# Designing a minibinder against TsaE

The target was tRNA threonylcarbamoyladenosine biosynthesis protein TsaE from a Chloroflexota bacterium.

Target sequence: MPRVPPGPTASASGTLASTSPAHTRSMGRALGEAAAPGTLVALIGPLGAGKTVVAKGIADGLGVSSVVNSPTFVLMNEHRGRLPLYHVDAYRLDDPEEALAAGLLDERQAGGVTVVEWADRLGDWLPDERLEIELIPEGAGNRRRLRWTAFGEAHERLARTLATPKGRLQARR

Starting binder: GRRVTVYAQANEDYRVEARIEEEPDGSTTLTLTWFSPDGSFVDEFNYPNMTIEDWVEFLKENFRVYRIER

Modelled complex:
């Protein structure tokens, strides 16, 4: 199980069940629709747990029209929507301090939404104010448990959408 | 501190209970729990801050509230 790194006092937390990739993507959409400038969503979980599905959902909620795939080999992709979306994949990251010094997470993120897959690889270098989501496979198939923690007032506000029908239930088309 | 419990429907199938407890410093702790139609626990959410009055308004805005216990 990936360990949540030590950080500031968490301001909100919860767990919720997803029954399918479409449901997981719908939860991401709700986050993207509610996201404010400076939002950072840290995604944690094993390969195939749905981290990229959440990222695609967030892109949906931001109105991103470009193709959103995990940027594993290039580390970060930038997309344009209602806000800039910075999609980071830390899977191959060996030295988080070096990557941050090279500008992986810089002041541009204050104006947009940052989604970090394999965020536990950044360790103590994750920004203090963030929404962490751990995706935990439950049994066989496509069921997941999302365990989340919000650090800071802005991310606590964002996380309120997850408790409502809009965020908790799969969106209808 | 004051304590309020709000009972609401999330949709035709799911209901929620929200327990709001006011701390001595005037801040609150909300515990919001989703239940399936058969009454079993499904999901739990915990939030600090906001006033009791603001939480009740949030709940009325997002759910179909049918009982408030003060």
């Amino acid at each position: 199980m990936p360990r949540v790194p030590p950080g500031p006092t968490a301001s909100a937390s919860g767990t919720l069940a997803s029954t399918s990739p479409a449901h997981t993507r719908s939860m991401g959409r709700a986050l993207g629709e509610a996201a404010a400038p400076g939002t950072l969503v840290a995604l944690i979980g094993p390969l195939g747990a749905g981290k990229t599905v959440v990222a695609k959902g967030i892109a949906d909620g931001l109105g991103v029209s470009s193709v959103v795939n995990s940027p594993t080999f290039v580390l970060m992709n930038e997309h344009r929507g209602r806000l800039p979306l910075y999609h980071v994949d830390a899977y191959r990251l060996d030295d988080p301090e070096e990557a941050l010094a090279a500008g992986l997470l810089d002041e541009r993120q204050a104006g947009g939404v940052t989604v970090v897959e394999w965020a536990d690889r950044l360790g103590d270098w994750l920004p203090d104010e963030r929404l962490e989501i751990e995706l935990i496979p439950e049994g066989a198939g496509n069921r997941r448990r999302l365990r989340w923690t919000a650090f800071g007032e802005a991310h606590e506000r964002l996380a309120r959408t997850l408790a409502t029908p809009k965020g908790r239930l799969q969106a209808r088309r | 501190g004051r304590r309020v419990t709000v009972y609401a429907q999330a949709n035709e199938d799911y209901r929620v209970e929200a327990r709001i407890e006011e701390e001595p410093d005037g801040s609150t702790t909300l515990t919001l729990t989703w239940f399936s139609p058969d009454g079993s626990f499904v999901d739990e959410f915990n939030y600090p801050n906001m006033t009791i009055e603001d939480w009740v308004e949030f709940l009325k805005e997002n759910f179909r509230v049918y009982r408030i216990e003060r």

All structures and binding effects described here were predicted by computation, and none was measured experimentally.

## 1. D43F

From what the model said, D43F likely diminished binding greatly. On strand 4 of the starting baseline, Asp43 had packed against target Leu16, hydrogen-bonded to the Ala17 backbone and formed salt bridges with Arg145 and Arg168. Phenylalanine cannot pair with these charges, which may explain why no reliable pose emerged.

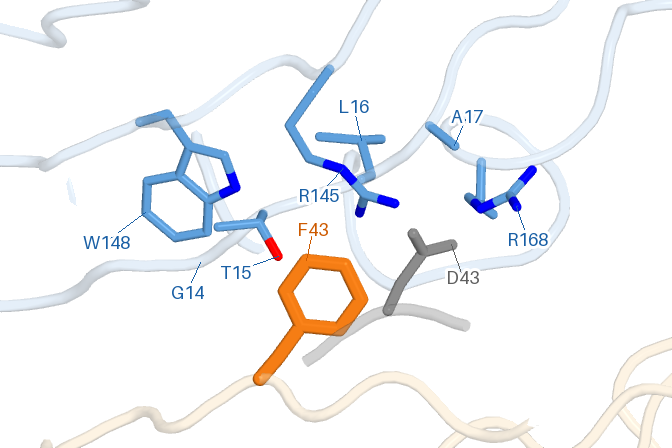
D43F overlaid on the earlier pose, with the old side chain gray, the new one orange and target residues, including Leu16, Arg145 and Arg168, blue. In every panel, a dashed line is a polar contact in that particular model; some don't hold up in repeat predictions, and the text doesn't count them.

## 2. R64T

Were the binder to take on R64T, the predicted result would be a large loss of binding. Binder Arg64, on strand 5, had no lasting target contact, so the contacts did not explain why this candidate could not be placed confidently.

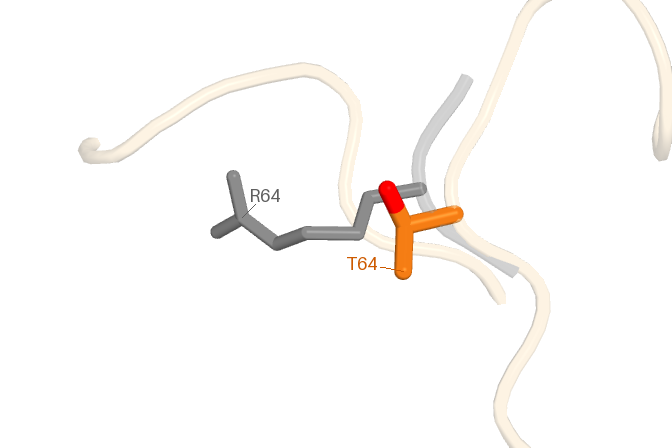
R64T, with no target residue close enough to draw.

## 3. Y47H

Checked in silico, Y47H looked like a major downgrade. Binder Tyr47, on strand 4, had nestled among target Ala12, Trp148, Ala159, Arg160 and Ala163, hydrogen-bonding to the Ala159 backbone. The smaller, more polar histidine kept no stable contact, and the binder moved to another pose.

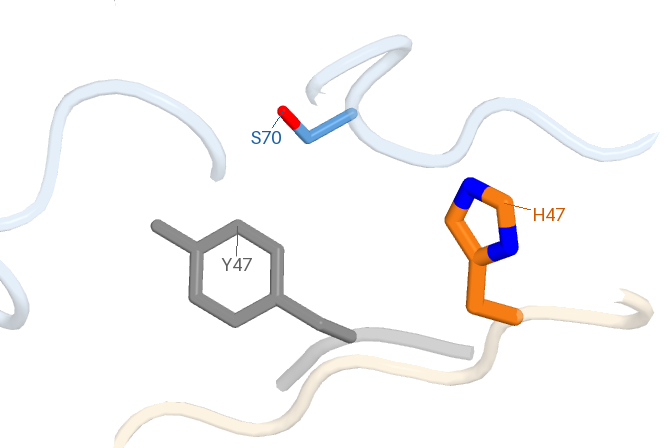
Y47H near target Ser70, with the old binder overlaid on the new pose.

## 4. E44A+N46T+F58G

With E44A+N46T+F58G, the modelled complex seemed far more loosely bound, and its pose was uncertain. Binder Glu44 and Asn46 had paired backbone to backbone with target Thr15 and Ser13, while Phe58 on the binder's helix lay against target Arg160 and Thr164. Glycine removes that ring and tends to destabilize helices, but its effect was not isolated.

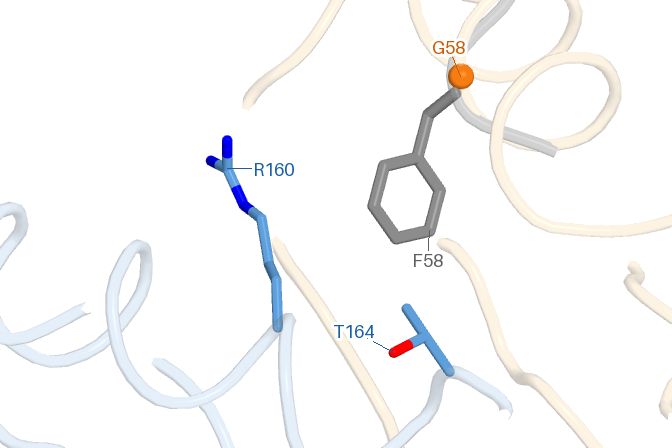
F58G overlaid on the earlier pose, beside target Arg160 and Thr164.

## 5. N46Y+N62S+F63L

The predicted interface after N46Y+N62S+F63L was plausibly much less stable. Besides altering the strand-pairing Asn46, the swaps shrank binder Asn62 and Phe63, which had rested on target Thr164 and Pro165. No dependable pose remained to show which change mattered.

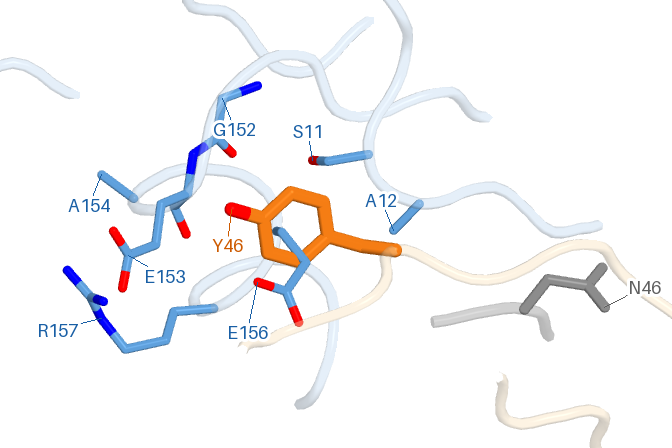
N46Y overlaid on the earlier pose, near target Ser11, Ala12 and Glu156.

## 6. Y47Q

Y47Q left the binder's computed hold far looser than the baseline's. The pose changed, and binder Gln47 hydrogen-bonded to the backbone of target Ser70. A flexible amide was apparently a poor substitute for a ring beside target Trp148.

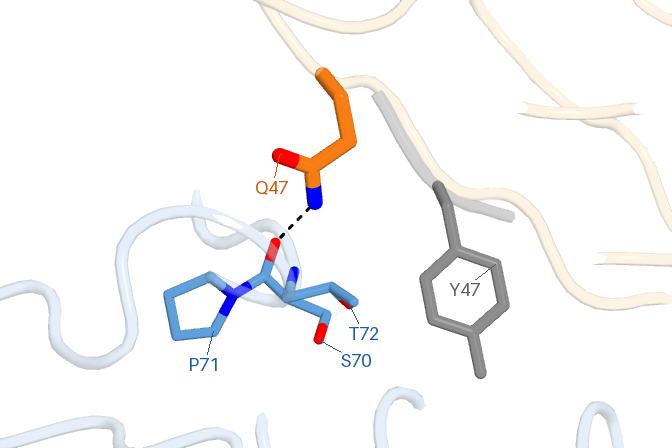
Y47Q near target Ser70, Pro71 and Thr72, with the old binder overlaid on the new pose.

## 7. N49S

According to the model, N49S likely enhanced binding greatly, and it became the baseline. In the loop after strand 4, binder Asn49 had only grazed target Glu156, whereas Ser49 hydrogen-bonded to it. The short hydroxyl side chain may have met the carboxylate at a better distance. Elsewhere, binder Phe41 gained packing against target Ala17 and His23, and binder Phe63 against target Thr164.

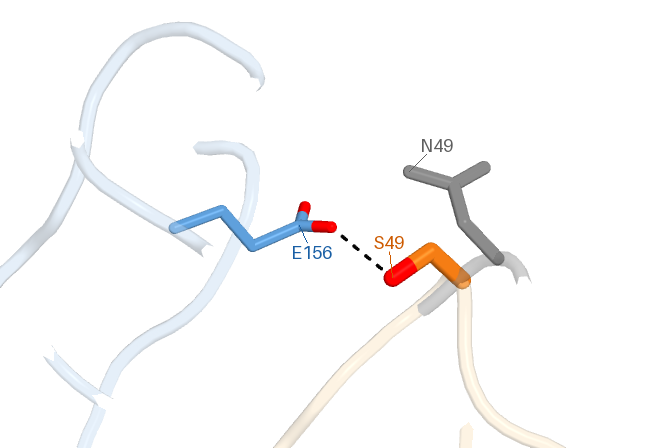
N49S beside target Glu156.

## 8. L30F+N46R+F63I

Adopting L30F+N46R+F63I would be expected to cost a great deal of binding. Binder Leu30, on strand 3, had brushed target Ala163, while binder Asn46 paired with target Ser13 and binder Phe63 covered target Thr164 and Pro165. Added bulk at 30 or the lost ring at 63 could have contributed, but no trustworthy pose was found.

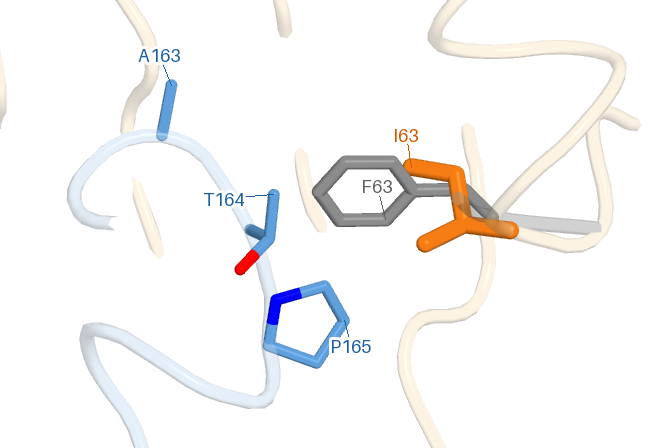
F63I overlaid on the earlier pose, beside target Ala163, Thr164 and Pro165.

## 9. N11D+V42E+F63Y

In silico, N11D+V42E+F63Y looked like an upgrade, and all three swaps joined the baseline. On binder strand 1, Asp11 turned a glancing contact with target Arg172 into a salt bridge. Binder Tyr63 kept the ring's packing and added a hydrogen bond to the target's Ala163 backbone. Binder Glu42, like valine, only skimmed target Ala17, and binder Trp34 lost its packing against target Thr164. Either new polar contact could have supplied the gain.

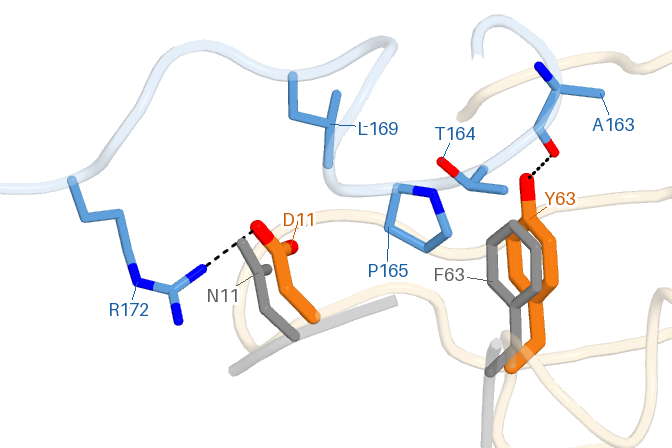
F63Y and N11D with target Ala163, Thr164, Pro165, Leu169 and Arg172.

## 10. Y47G

With Y47G, the predicted complex seemed more loosely bound. In this baseline, binder Tyr47 packed against target Ala12, Trp148, Glu156 and Arg160, hydrogen-bonding to the backbones of the last two. Glycine made only faint contact with target Ser11 and Ala12, and binder Pro48 lost its packing on both, suggesting that the ring also supported the neighbouring loop.

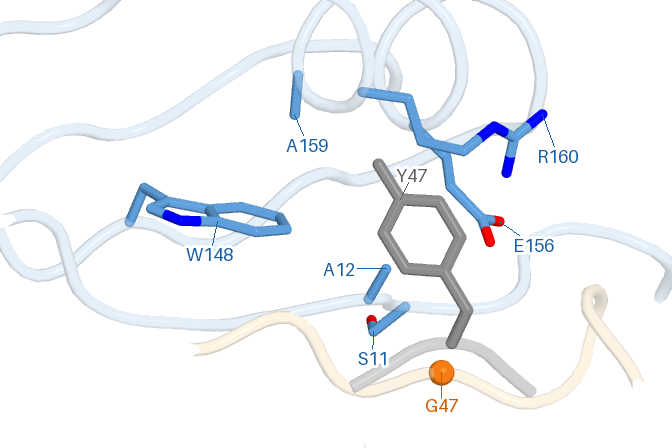
Y47G among target Ala12, Trp148, Glu156 and Arg160.

## 11. D43T+F45Y+M50E

After D43T+F45Y+M50E, the modelled interface was plausibly far less stable, with no convincing pose. The swaps removed the binder charge paired with target Arg168, added a hydroxyl where binder Phe45 met the hydrophobic target residues Leu16, Trp148, Leu162 and Ala163, and replaced binder Met50, which had leaned on target Arg160. Any of these could have hurt.

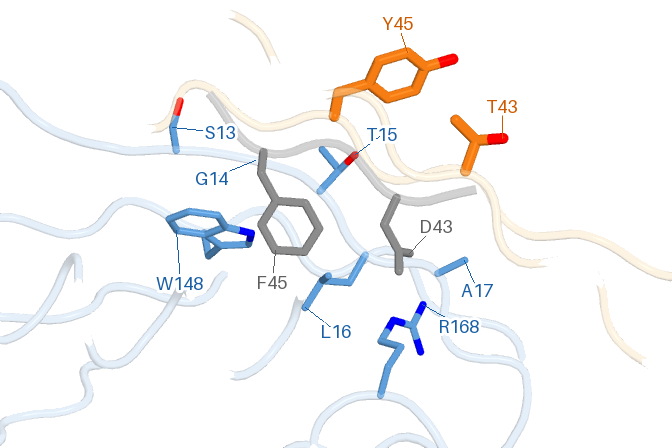
F45Y and D43T overlaid on the earlier pose, near target Leu16, Trp148 and Arg168.

## 12. W34Y+N46H+Y47L

W34Y+N46H+Y47L left the predicted grip looser than the baseline's. On binder strand 3, Tyr34 retained tryptophan's contacts with target Arg168 and Leu169 but lost Pro165. Binder His46 preserved the backbone pairing, and Leu47 kept tyrosine's packing partners without its hydrogen bonds. New contacts from binder Tyr14 and Phe41 to target Arg172 and Leu169, respectively, apparently did not compensate.

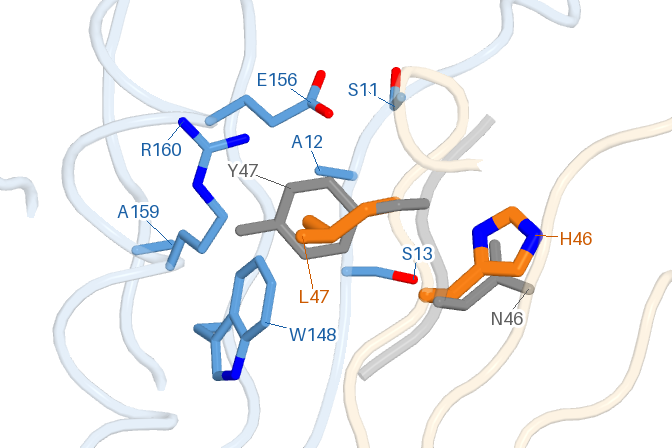
Y47L and N46H near target Ser13, Trp148, Glu156 and Arg160.

## 13. D43W

The model indicated that D43W likely diminished binding. Binder Trp43 kept the hydrogen bond to target Ala17 and spread onto His23, Met27, Leu162 and Gly167, but gave up the Arg168 salt bridge. Binder Trp34 and Trp55 also lost packing against target Leu169 and Arg160, respectively. Together with D43F, this suggested that charge mattered more here than hydrophobic area.

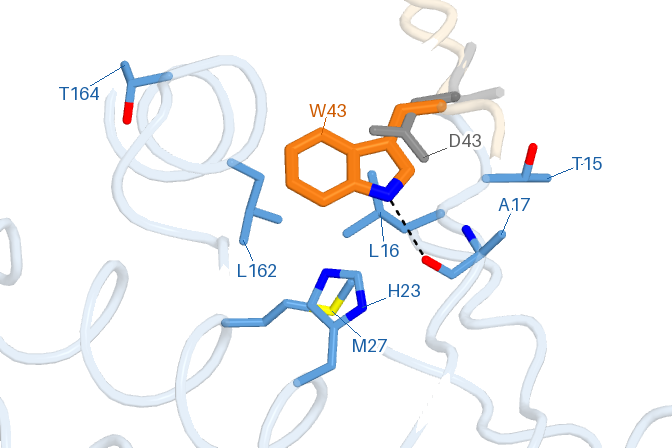
D43W among target Leu16, Ala17, His23, Met27 and Leu162.

## 14. Y14H+P48K+V56I

Were the binder to take on Y14H+P48K+V56I, little change in binding would be expected, so the baseline stayed. Binder His14 touched target Leu169 as tyrosine had. Binder Lys48 traded proline's packing against target Ala10 and Ala12 for hydrogen bonds to the Ala10 and Ser11 backbones, perhaps an even exchange. Position 56 on the binder's helix made no persistent contact either way.

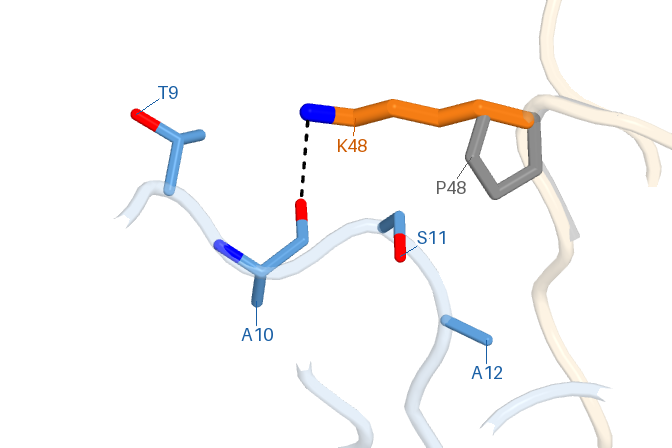
P48K beside target Thr9, Ala10, Ser11 and Ala12.

## 15. E21V

Checked computationally, E21V looked like a wash and was not kept. Neither side chain at this position on binder strand 2 engaged the target steadily, which probably made the charge dispensable.

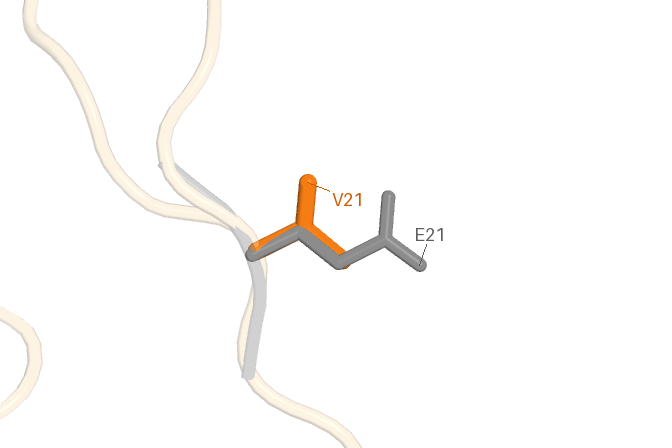
E21V, with no target residue within drawing range.

## 16. F41M

With F41M, the computed complex seemed about as tightly bound, and the baseline kept Phe41. Both side chains reached from binder strand 4 to target His23 and Arg168, with methionine exchanging target Ala17 for Thr19. Binder Asp11 also gained packing against target Leu169. A flexible hydrophobic group seemed able to replace this ring.

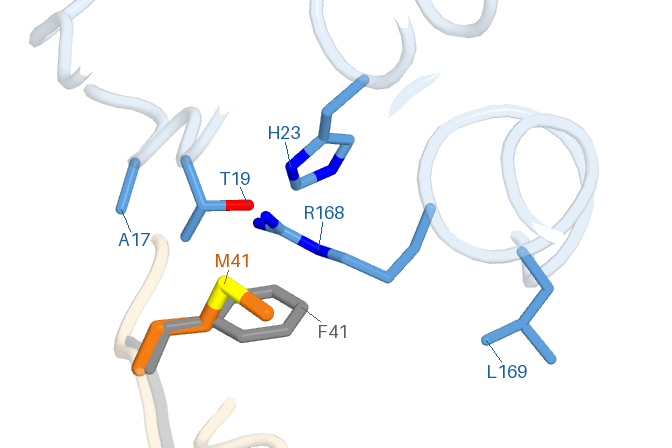
F41M near target Ala17, Thr19, His23 and Arg168.

## 17. W34Q+F45L+M50Y

The interface predicted after W34Q+F45L+M50Y was plausibly much less stable. Binder Gln34 hydrogen-bonded to target Arg168 but lost Pro165 and Leu169, while binder Leu45 no longer reached target Leu16 or Leu162. Binder Tyr50 added a hydrogen bond to target Arg160, yet the one between binder Ser49 and target Glu156 disappeared. Lost hydrophobic packing may have outweighed the new polar contacts.

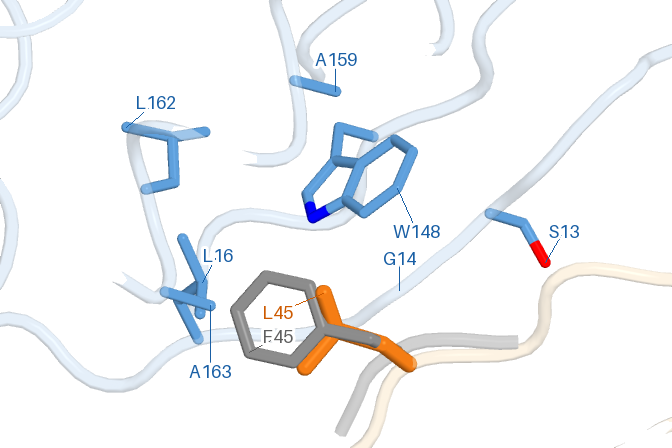
F45L among target Leu16, Trp148, Leu162 and Ala163.

## 18. E21V+E22D+P37D

E21V+E22D+P37D left the modelled hold about as it was, and the swaps were not carried forward. Binder positions 21 and 22 on strand 2, and 37 in a loop, had no sustained target contact before or after.

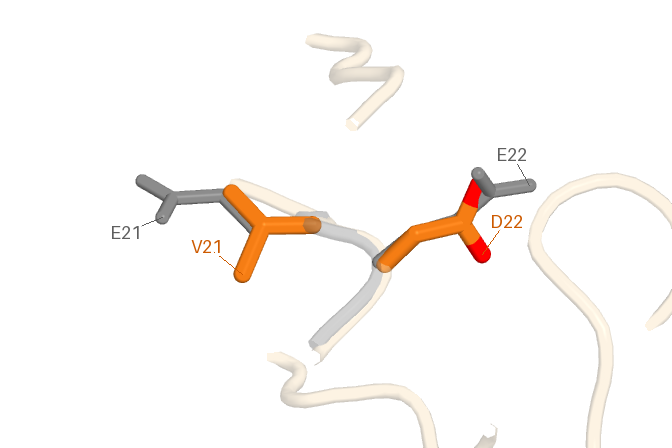
E21V and E22D, with no target residue near enough to show.

## What the predictions favored

The best design carried N11D+V42E+N49S+F63Y and was predicted to bind far better than the start, with a confidently modelled interface.

Final binder: GRRVTVYAQADEDYRVEARIEEEPDGSTTLTLTWFSPDGSFEDEFNYPSMTIEDWVEFLKENYRVYRIER

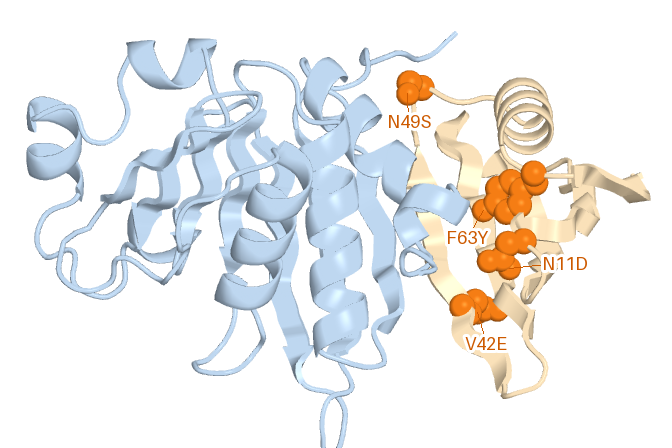
The final complex, with the target pale blue, the binder pale orange and side chains that differ from the start as orange spheres.

The predictions favored a binder whose strand 4 paired with target Thr15 and Ser13 through the backbones of positions 44 and 46. That strand did best with Asp43 for target Arg168, Phe45 for the hydrophobic patch around target Leu16 and Trp148, and Tyr47 for both ring packing and hydrogen bonding. Position 41 accepted phenylalanine or methionine.

Around the strand, the clearest predicted gain came from a small hydrogen-bond donor, Ser49, facing target Glu156. The favored binder also had an acid at 11 for target Arg172 and aromatics at 34, 58 and 63 along target Arg160 to Leu169, though these positions, like 45, were only changed in combinations.

The predictions argued against replacing binder Tyr47, trading Asp43 for aromatic bulk, or shrinking Trp34 and Phe45 together. Binder positions without target contacts were not always free to change: swaps at 21, 22, 37 and 56 appeared tolerated, but R64T was strongly disfavored.